A tryptophan on a strand, beside a basic loop and an arginine-rich helix, marks this site on the target, chloroplast 50S ribosomal protein L16 from rosids. What does such a surface ask of a nanobody?

Target sequence: MKGISYRGNRICFGRYALQALEPAWITSRQIEAGRRAMTRNVRRGGKLWVRIFPDKPVTVRPTETRMGSGKGSPEYWVAVVKPGRILYEMSGVAENIARKAISIAASKMPIKTQFIISG

Starting nanobody: EVQLVESGGGLVQAGGSLRLFCAASGFTFSRYAMAWLRQAPGKRREWVADISPFGFPEYADSVKDRFTISRDNAKNTVSLQMNSLKPEDTAIYFCARAPGEYFYLLGGQADGYDYWGQGTQVTVSS

This is the structural model for those sequences.
């Protein structure tokens, strides 16, 4: 059975997920805030997958150059997200716990999202 | 072969400091969350701290503000700076790897890590 496709819009690992409904650049800080929110709101057990990776660097053009010029390091990193993209997956917890934890993670996202269950 | 080798343990007086190191090999280190676990005599293994592939740490309440976990993806190392040590911190400390890339165990679990090192003993005298 080879041919499992990791399509970004389908649950692949867990029972519950957070799905984007709008496009966005989601920063690494936002991704981590969502992860931390879920971790802090699940007291026992559970597994979490982070399905988006902030692999796109964003550099801010310096407005001032004093001691020579050089390209600065990236100011921050983002994941490019399209509508339908699965952001997080969770398993190993009851549905009510997952729904609460995922709703808090959703509040950290810059876009509308929805809770979905693997069916 | 996945290998995790801890070092830096020892005997220290209460209030003292130690820095633990973990050398990792045999896997793509930068893609894995890493953790420090500890086991005191007669007790269950407990989670101390973990660090995401991106360098963001989490700590158990009992060690928050005293311990600092860090990683060096260029050297494939994880470290744990332990300050203000208490006798209750006496334990064997283990470096552990999450069981998948970008995978996290929730709720401060000590179970479910797929590899540990041999451990390094930390003994804090009063």
């Amino acid at each position: 059975m080879k041919g499992i496709s990791y399509r970004g819009n389908r649950i692949c690992f867990g029972r519950y997920a957070l799905q984007a409904l709008e496009p966005a650049w989601i920063t690494s800080r936002q991704i981590e805030a969502g992860r931390r929110a879920m971790t802090r709101n699940v007291r026992r057990g559970g597994k979490l997958w982070v399905r988006i990776f902030p692999d796109k660097p964003v550099t801010v053009r310096p407005t001032e150059t004093r001691m020579g010029s050089g390209k600065g390091s990236p100011e921050y990193w983002v994941a490019v997200v399209k509508p339908g993209r699965i952001l997080y997956e969770m398993s190993g917890v009851a549905e009510n716990i997952a729904r609460k934890a995922i709703s808090i993670a959703a509040s950290k996202m810059p876009i509308k999202t929805q809770f979905i269950i693997s069916g | 072969e996945v290998q995790l080798v801890e070092s830096g343990g020892g005997l220290v007086q209460a209030g003292g400091s130690l820095r633990l190191f973990c050398a990792a090999s045999g896997f793509t280190f930068s893609r894995y969350a890493m953790a420090w676990l500890r086991q005191a005599p007669g007790k269950r293994r407990e989670w101390v701290a973990d660090i995401s592939p991106f360098g963001f740490p989490e700590y158990a309440d009992s060690v928050k503000d005293r311990f600092t976990i860090s990683r060096d993806n260029a050297k494939n190392t994880v470290s744990l700076q332990m300050n203000s040590l208490k006798p209750e911190d006496t334990a064997i400390y283990f470096c552990a790897r999450a069981p998948g890339e970008y995978f996290y165990l929730l709720g401060g679990q000590a179970d479910g890590y797929d590899y540990w090192g041999q451990g390094t003993q930390v003994t804090v005298s009063s």

Every structure and binding effect here is computed, not measured. Numbering runs sequentially along each chain, without an antibody scheme, making that tryptophan target W49. Each round makes swaps in the current lead, the best nanobody so far, and is judged against it.

## Round 1: Position 56

What does F56R do in CDR2?

Result: It ranks worse, so the start remains the lead. F56 rests against target E32, while the arginine variant cannot be placed reliably. Although arginine could pair with glutamate, the same target helix carries R35 and R36, so a neutral ring may suit it better.

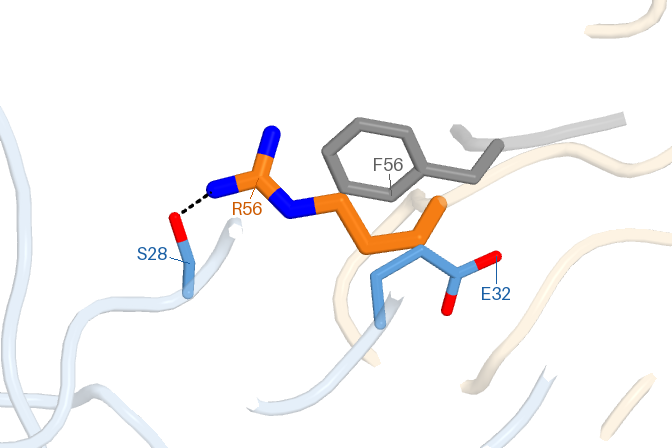
F56R beside target S28 and E32, with the old side chain gray, the new one orange and target residues blue. The close-ups each come from a single predicted structure, whose polar contacts are dashed; the text counts only contacts that most of the models share.

## Round 2: Position 105

How does L105D fare in CDR3?

Result: A predicted loss, and L105 stays. The leucine only grazes target G46 and K47, and the aspartate's placement is uncertain, so the contacts do not explain the outcome.

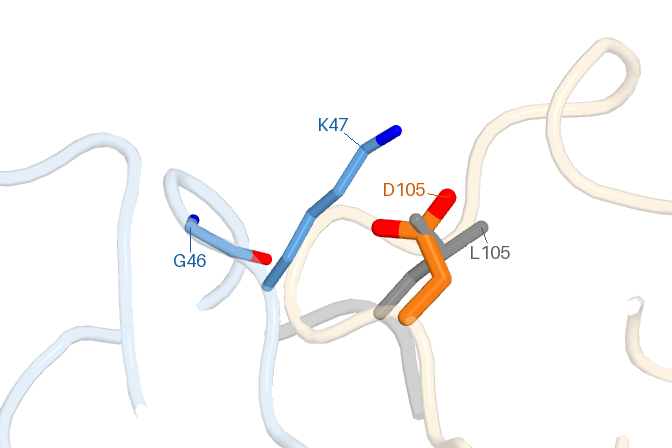
L105D with target G46 and K47.

## Round 3: Positions 103 and 107

What follows from F103D/G107Q?

Result: This is a far poorer predicted binder and is dropped. F103 lies against target K47 and W49, while G107 brushes the target loop. The variant has no dependable pose. Losing the ring, crowding the loop, or both could be responsible.

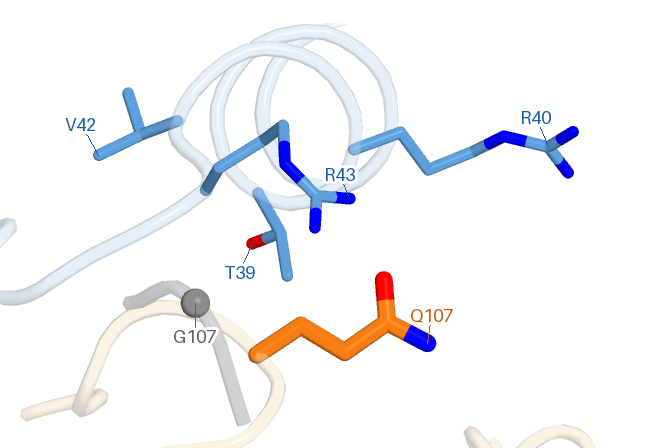
G107Q overlaid on the earlier pose, with target T39, R40, V42 and R43.

## Round 4: Positions 56 and 106

Where does F56Y/L106E rank?

Result: Far worse, and neither swap is kept. In the lead, F56 meets target E32, and L106 nestles among target T39, V42, G46, K47, L48 and M90, with a backbone hydrogen bond to G46. No reliable pose emerges for the variant. Burying a charge in leucine's place is plausibly costly, though this pair cannot isolate that effect.

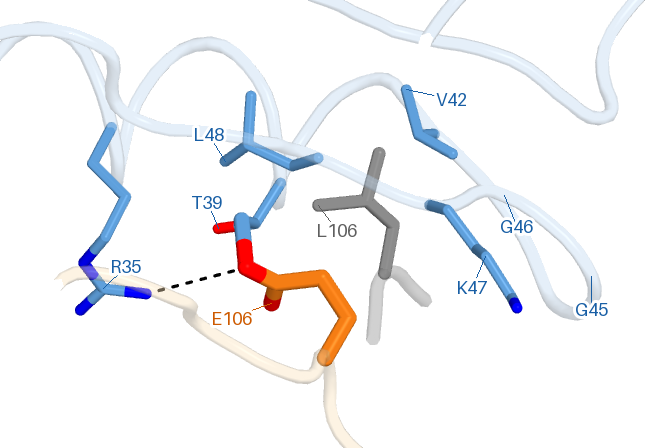
L106E among target T39, V42, G46, K47 and L48.

## Round 5: Positions 58 and 109

What would you expect of E58D/Q109R?

Result: The pair is expected to reduce affinity, leaving the lead unchanged. E58 forms salt bridges with target R35 and R36; Q109 touches target G45 and hydrogen-bonds to the backbone of target G46. The new geometry is uncertain. Aspartate may fall short, or arginine may be repelled by the basic loop.

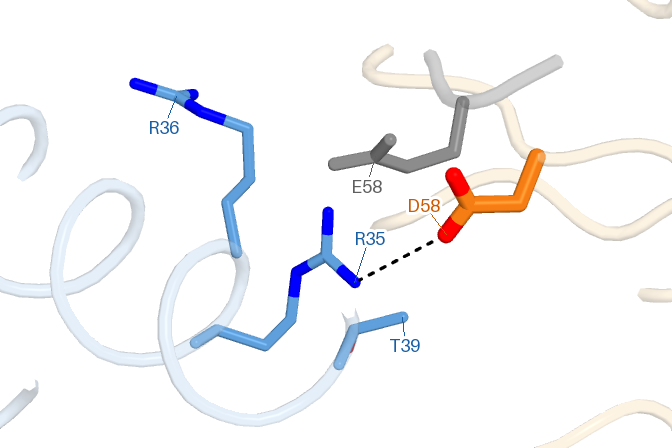
E58D with target R35, R36 and T39.

## Round 6: Positions 104 and 106

How does the complex respond to Y104E/L106K?

Result: A large predicted loss, so both are discarded. Y104 lies against target R35, L48 and V50, bonding backbone to backbone with L48, and L106 fills the neighboring hollow. Neither replacement can be positioned with confidence. Charges of either sign probably suit this partly hydrophobic stretch poorly.

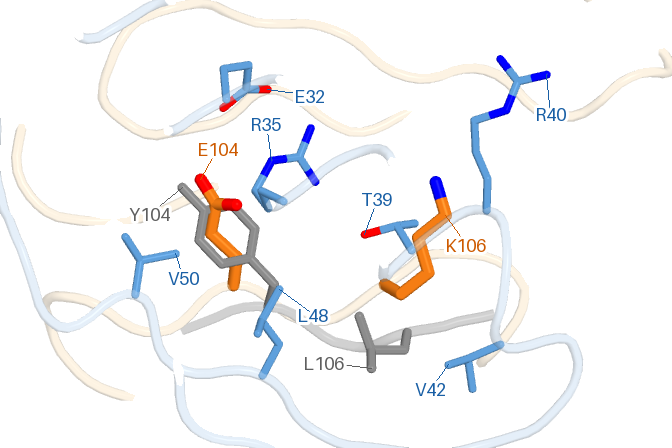
Y104E/L106K overlaid on the earlier pose, with target R35, T39, V42, L48 and V50.

## Round 7: Position 106

And L106H on its own?

Result: It is predicted to destabilize the complex, and leucine stays. The histidine's contacts are unresolved, but this swap isolates the position. A flat, polar ring likely fits between target V42 and L48 less well than a branched hydrocarbon does.

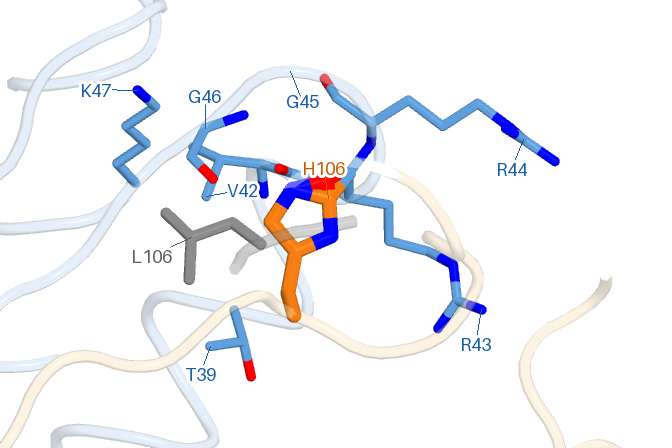
L106H with target T39, V42, G46 and K47.

## Round 8: Position 104

Which way does Y104I move the ranking?

Result: The variant ranks worse and is set aside. Isoleucine is hydrophobic, yet it yields no trustworthy pose. Being shorter and branched near the backbone, it may fail to span target R35, L48 and V50 as the ring does.

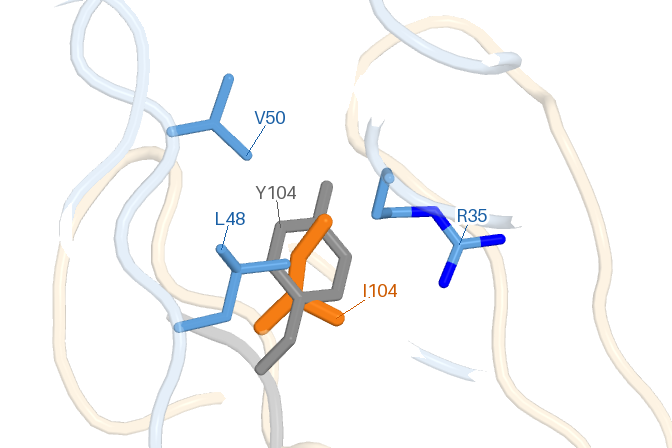
Y104I with target R35, L48 and V50.

## Round 9: Position 52

What happens with S52H?

Result: It gives a poorer predicted binder, so the start still leads. S52 makes only glancing contact with target E32, and where histidine would sit is unclear. There may be room here only for a small side chain.

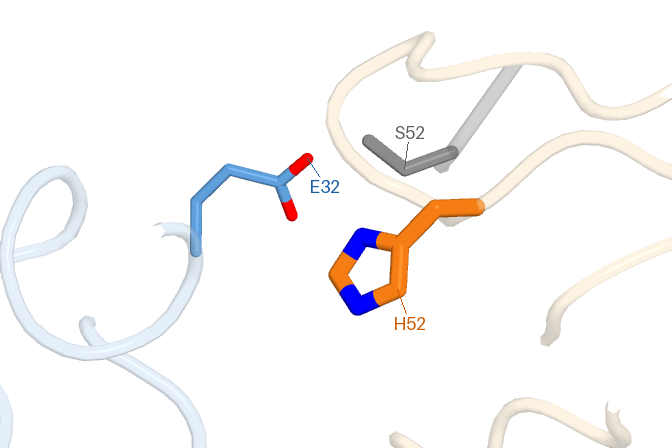
S52H with target E32.

## Round 10: Positions 56 and 104

What comes of F56Y/Y104F, which adds one hydroxyl and removes another?

Result: A predicted gain, and this becomes the current lead. Y56 keeps the contact with target E32 and also reaches target R36. F104 preserves the contacts with target R35, L48 and V50, including the backbone bond. A hydroxyl may suit the charged helix better than the hydrophobic strand, but neither swap can take sole credit.

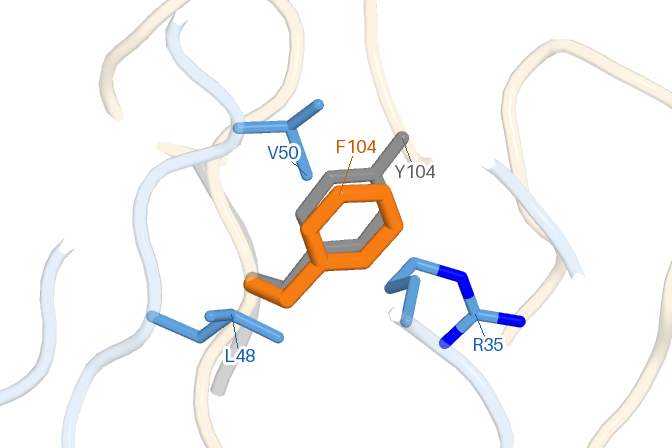
Y104F with target R35, L48 and V50.

## Round 11: Position 54

How does F54L compare?

Result: It is expected to enhance affinity and is carried forward. F54 rests on target P54, whereas L54 only skims target S28, E32, F53 and P54. These light contacts do not readily explain the gain; perhaps a nonaromatic chain is easier to accommodate.

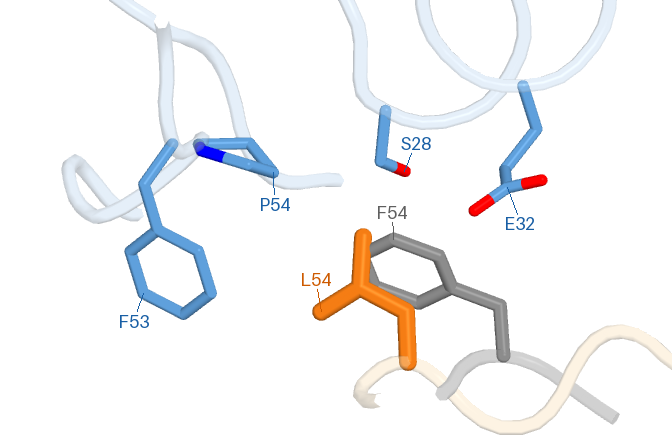
F54L with target S28, E32, F53 and P54.

## Round 12: Positions 56 and 104

With L54 in place, what does the reversal Y56F/F104Y do?

Result: It ranks worse, so Y56 and F104 remain. Either ring at 56 now touches target E32, and either ring at 104 meets target R35, L48 and V50. The ranking agrees with round 10, although the contacts show no reason for it.

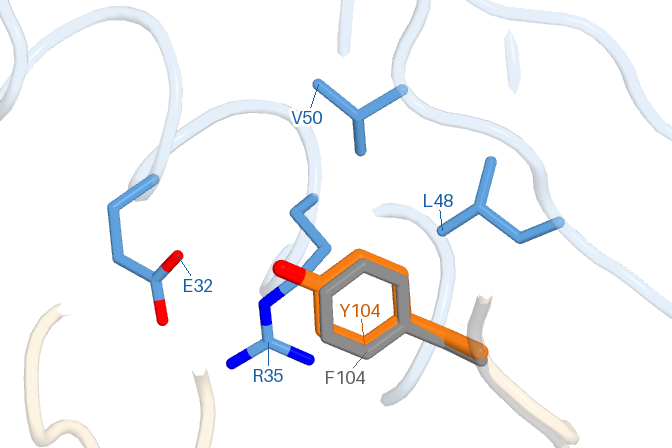
F104Y with target E32, R35, L48 and V50.

## Round 13: Positions 102 and 109

What about two leucines, Y102L/Q109L?

Result: A predicted loss, and the lead holds. Like Y102 in the lead, L102 touches target V50 and F53 and bonds to the V50 backbone. L109 still meets target G45 but loses the hydrogen bond to target G46, while binder L54 gains contact with target S28. The missing bond is a plausible cause, though the swaps are not separated.

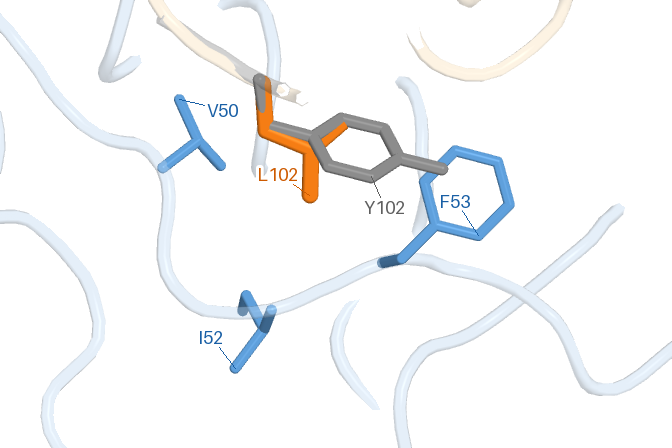
Y102L with target V50, I52 and F53.

## Round 14: Positions 102 and 103

How does Y102P/F103W turn out?

Result: It ranks far worse and is not kept. The pose shifts: P102 gives up target V50 and F53 and merely brushes target R51, while W103 meets target V50 instead of K47 and W49. Binder F104 loses target R35 and its backbone bond to target L48, and binder E58 loses its salt bridge to target R36.

Binder R31 and P53 now touch target F53, and R31 pairs with target D55, without making up the difference. Proline lacks a backbone NH and may disrupt strand pairing, though tryptophan's bulk could also contribute.

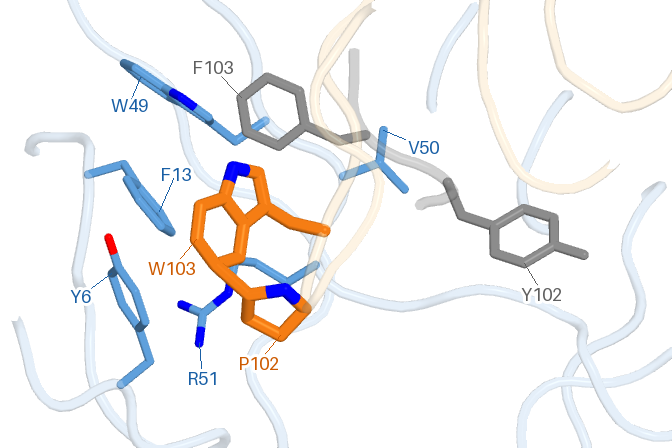
Y102P/F103W with the old binder overlaid on the new pose, near target W49, V50 and R51.

## Round 15: Positions 54 and 57

What is the effect of L54M/P57G?

Result: This is a better predicted binder and takes the lead. M54 settles against target S28 and E32, which leucine only skims. Neither residue at 57 makes steady target contact. Binder Y56 picks up target R36, and binder E58 trades its salt bridge with that arginine for contact with target T39. Methionine's reach, glycine's flexibility, or both may let CDR2 fit the helix better.

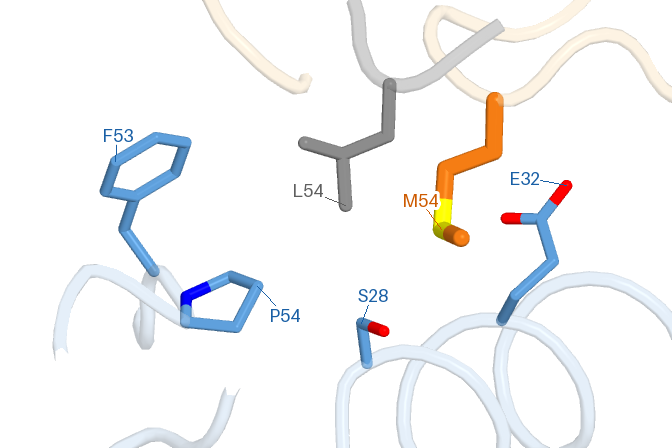
L54M with target S28, E32, F53 and P54.

## What the target wants

The round 15 design is the best overall. It carries F54M/F56Y/P57G/Y104F and ranks far better than the start.

Final nanobody: EVQLVESGGGLVQAGGSLRLFCAASGFTFSRYAMAWLRQAPGKRREWVADISPMGYGEYADSVKDRFTISRDNAKNTVSLQMNSLKPEDTAIYFCARAPGEYFFLLGGQADGYDYWGQGTQVTVSS

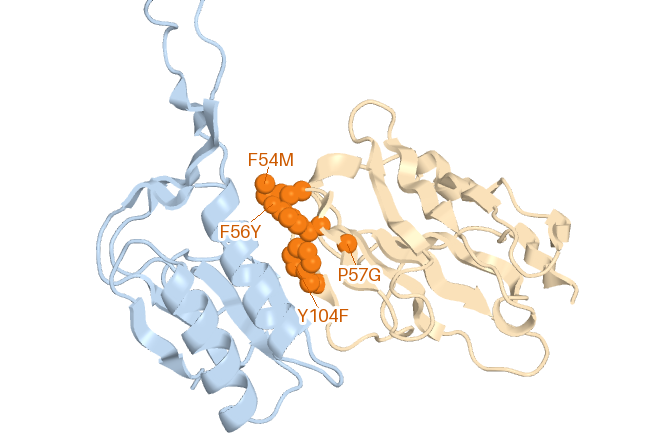
The final complex, with the target pale blue, the binder pale orange and side chains that differ from the start as orange spheres.

The predictions favor a CDR3 whose backbone at 102, 104 and 106 hydrogen-bonds to target V50, L48 and G46, respectively. They favor aromatic rings along it: Y102 against target F53, F103 against target K47 and W49, and F104 across target R35, L48 and V50. Leucine is preferred at 106, in the hollow beside target V42, while glutamine at 109 supplies a hydrogen bond to the loop.

In CDR2, they favor a small S52 that hydrogen-bonds to target E32, a nonaromatic hydrophobic chain at 54, and Y56 against target E32 and R36. The support for Y56 is shared with F104, and that for M54 with G57.

They disfavor new charges across binder positions 103 to 106, arginine at 56, histidine at 52 or 106, isoleucine at 104, and changes that break the backbone pairing. Although this site is rich in positive charge, the modelled preference is for close-fitting neutral side chains over added acids.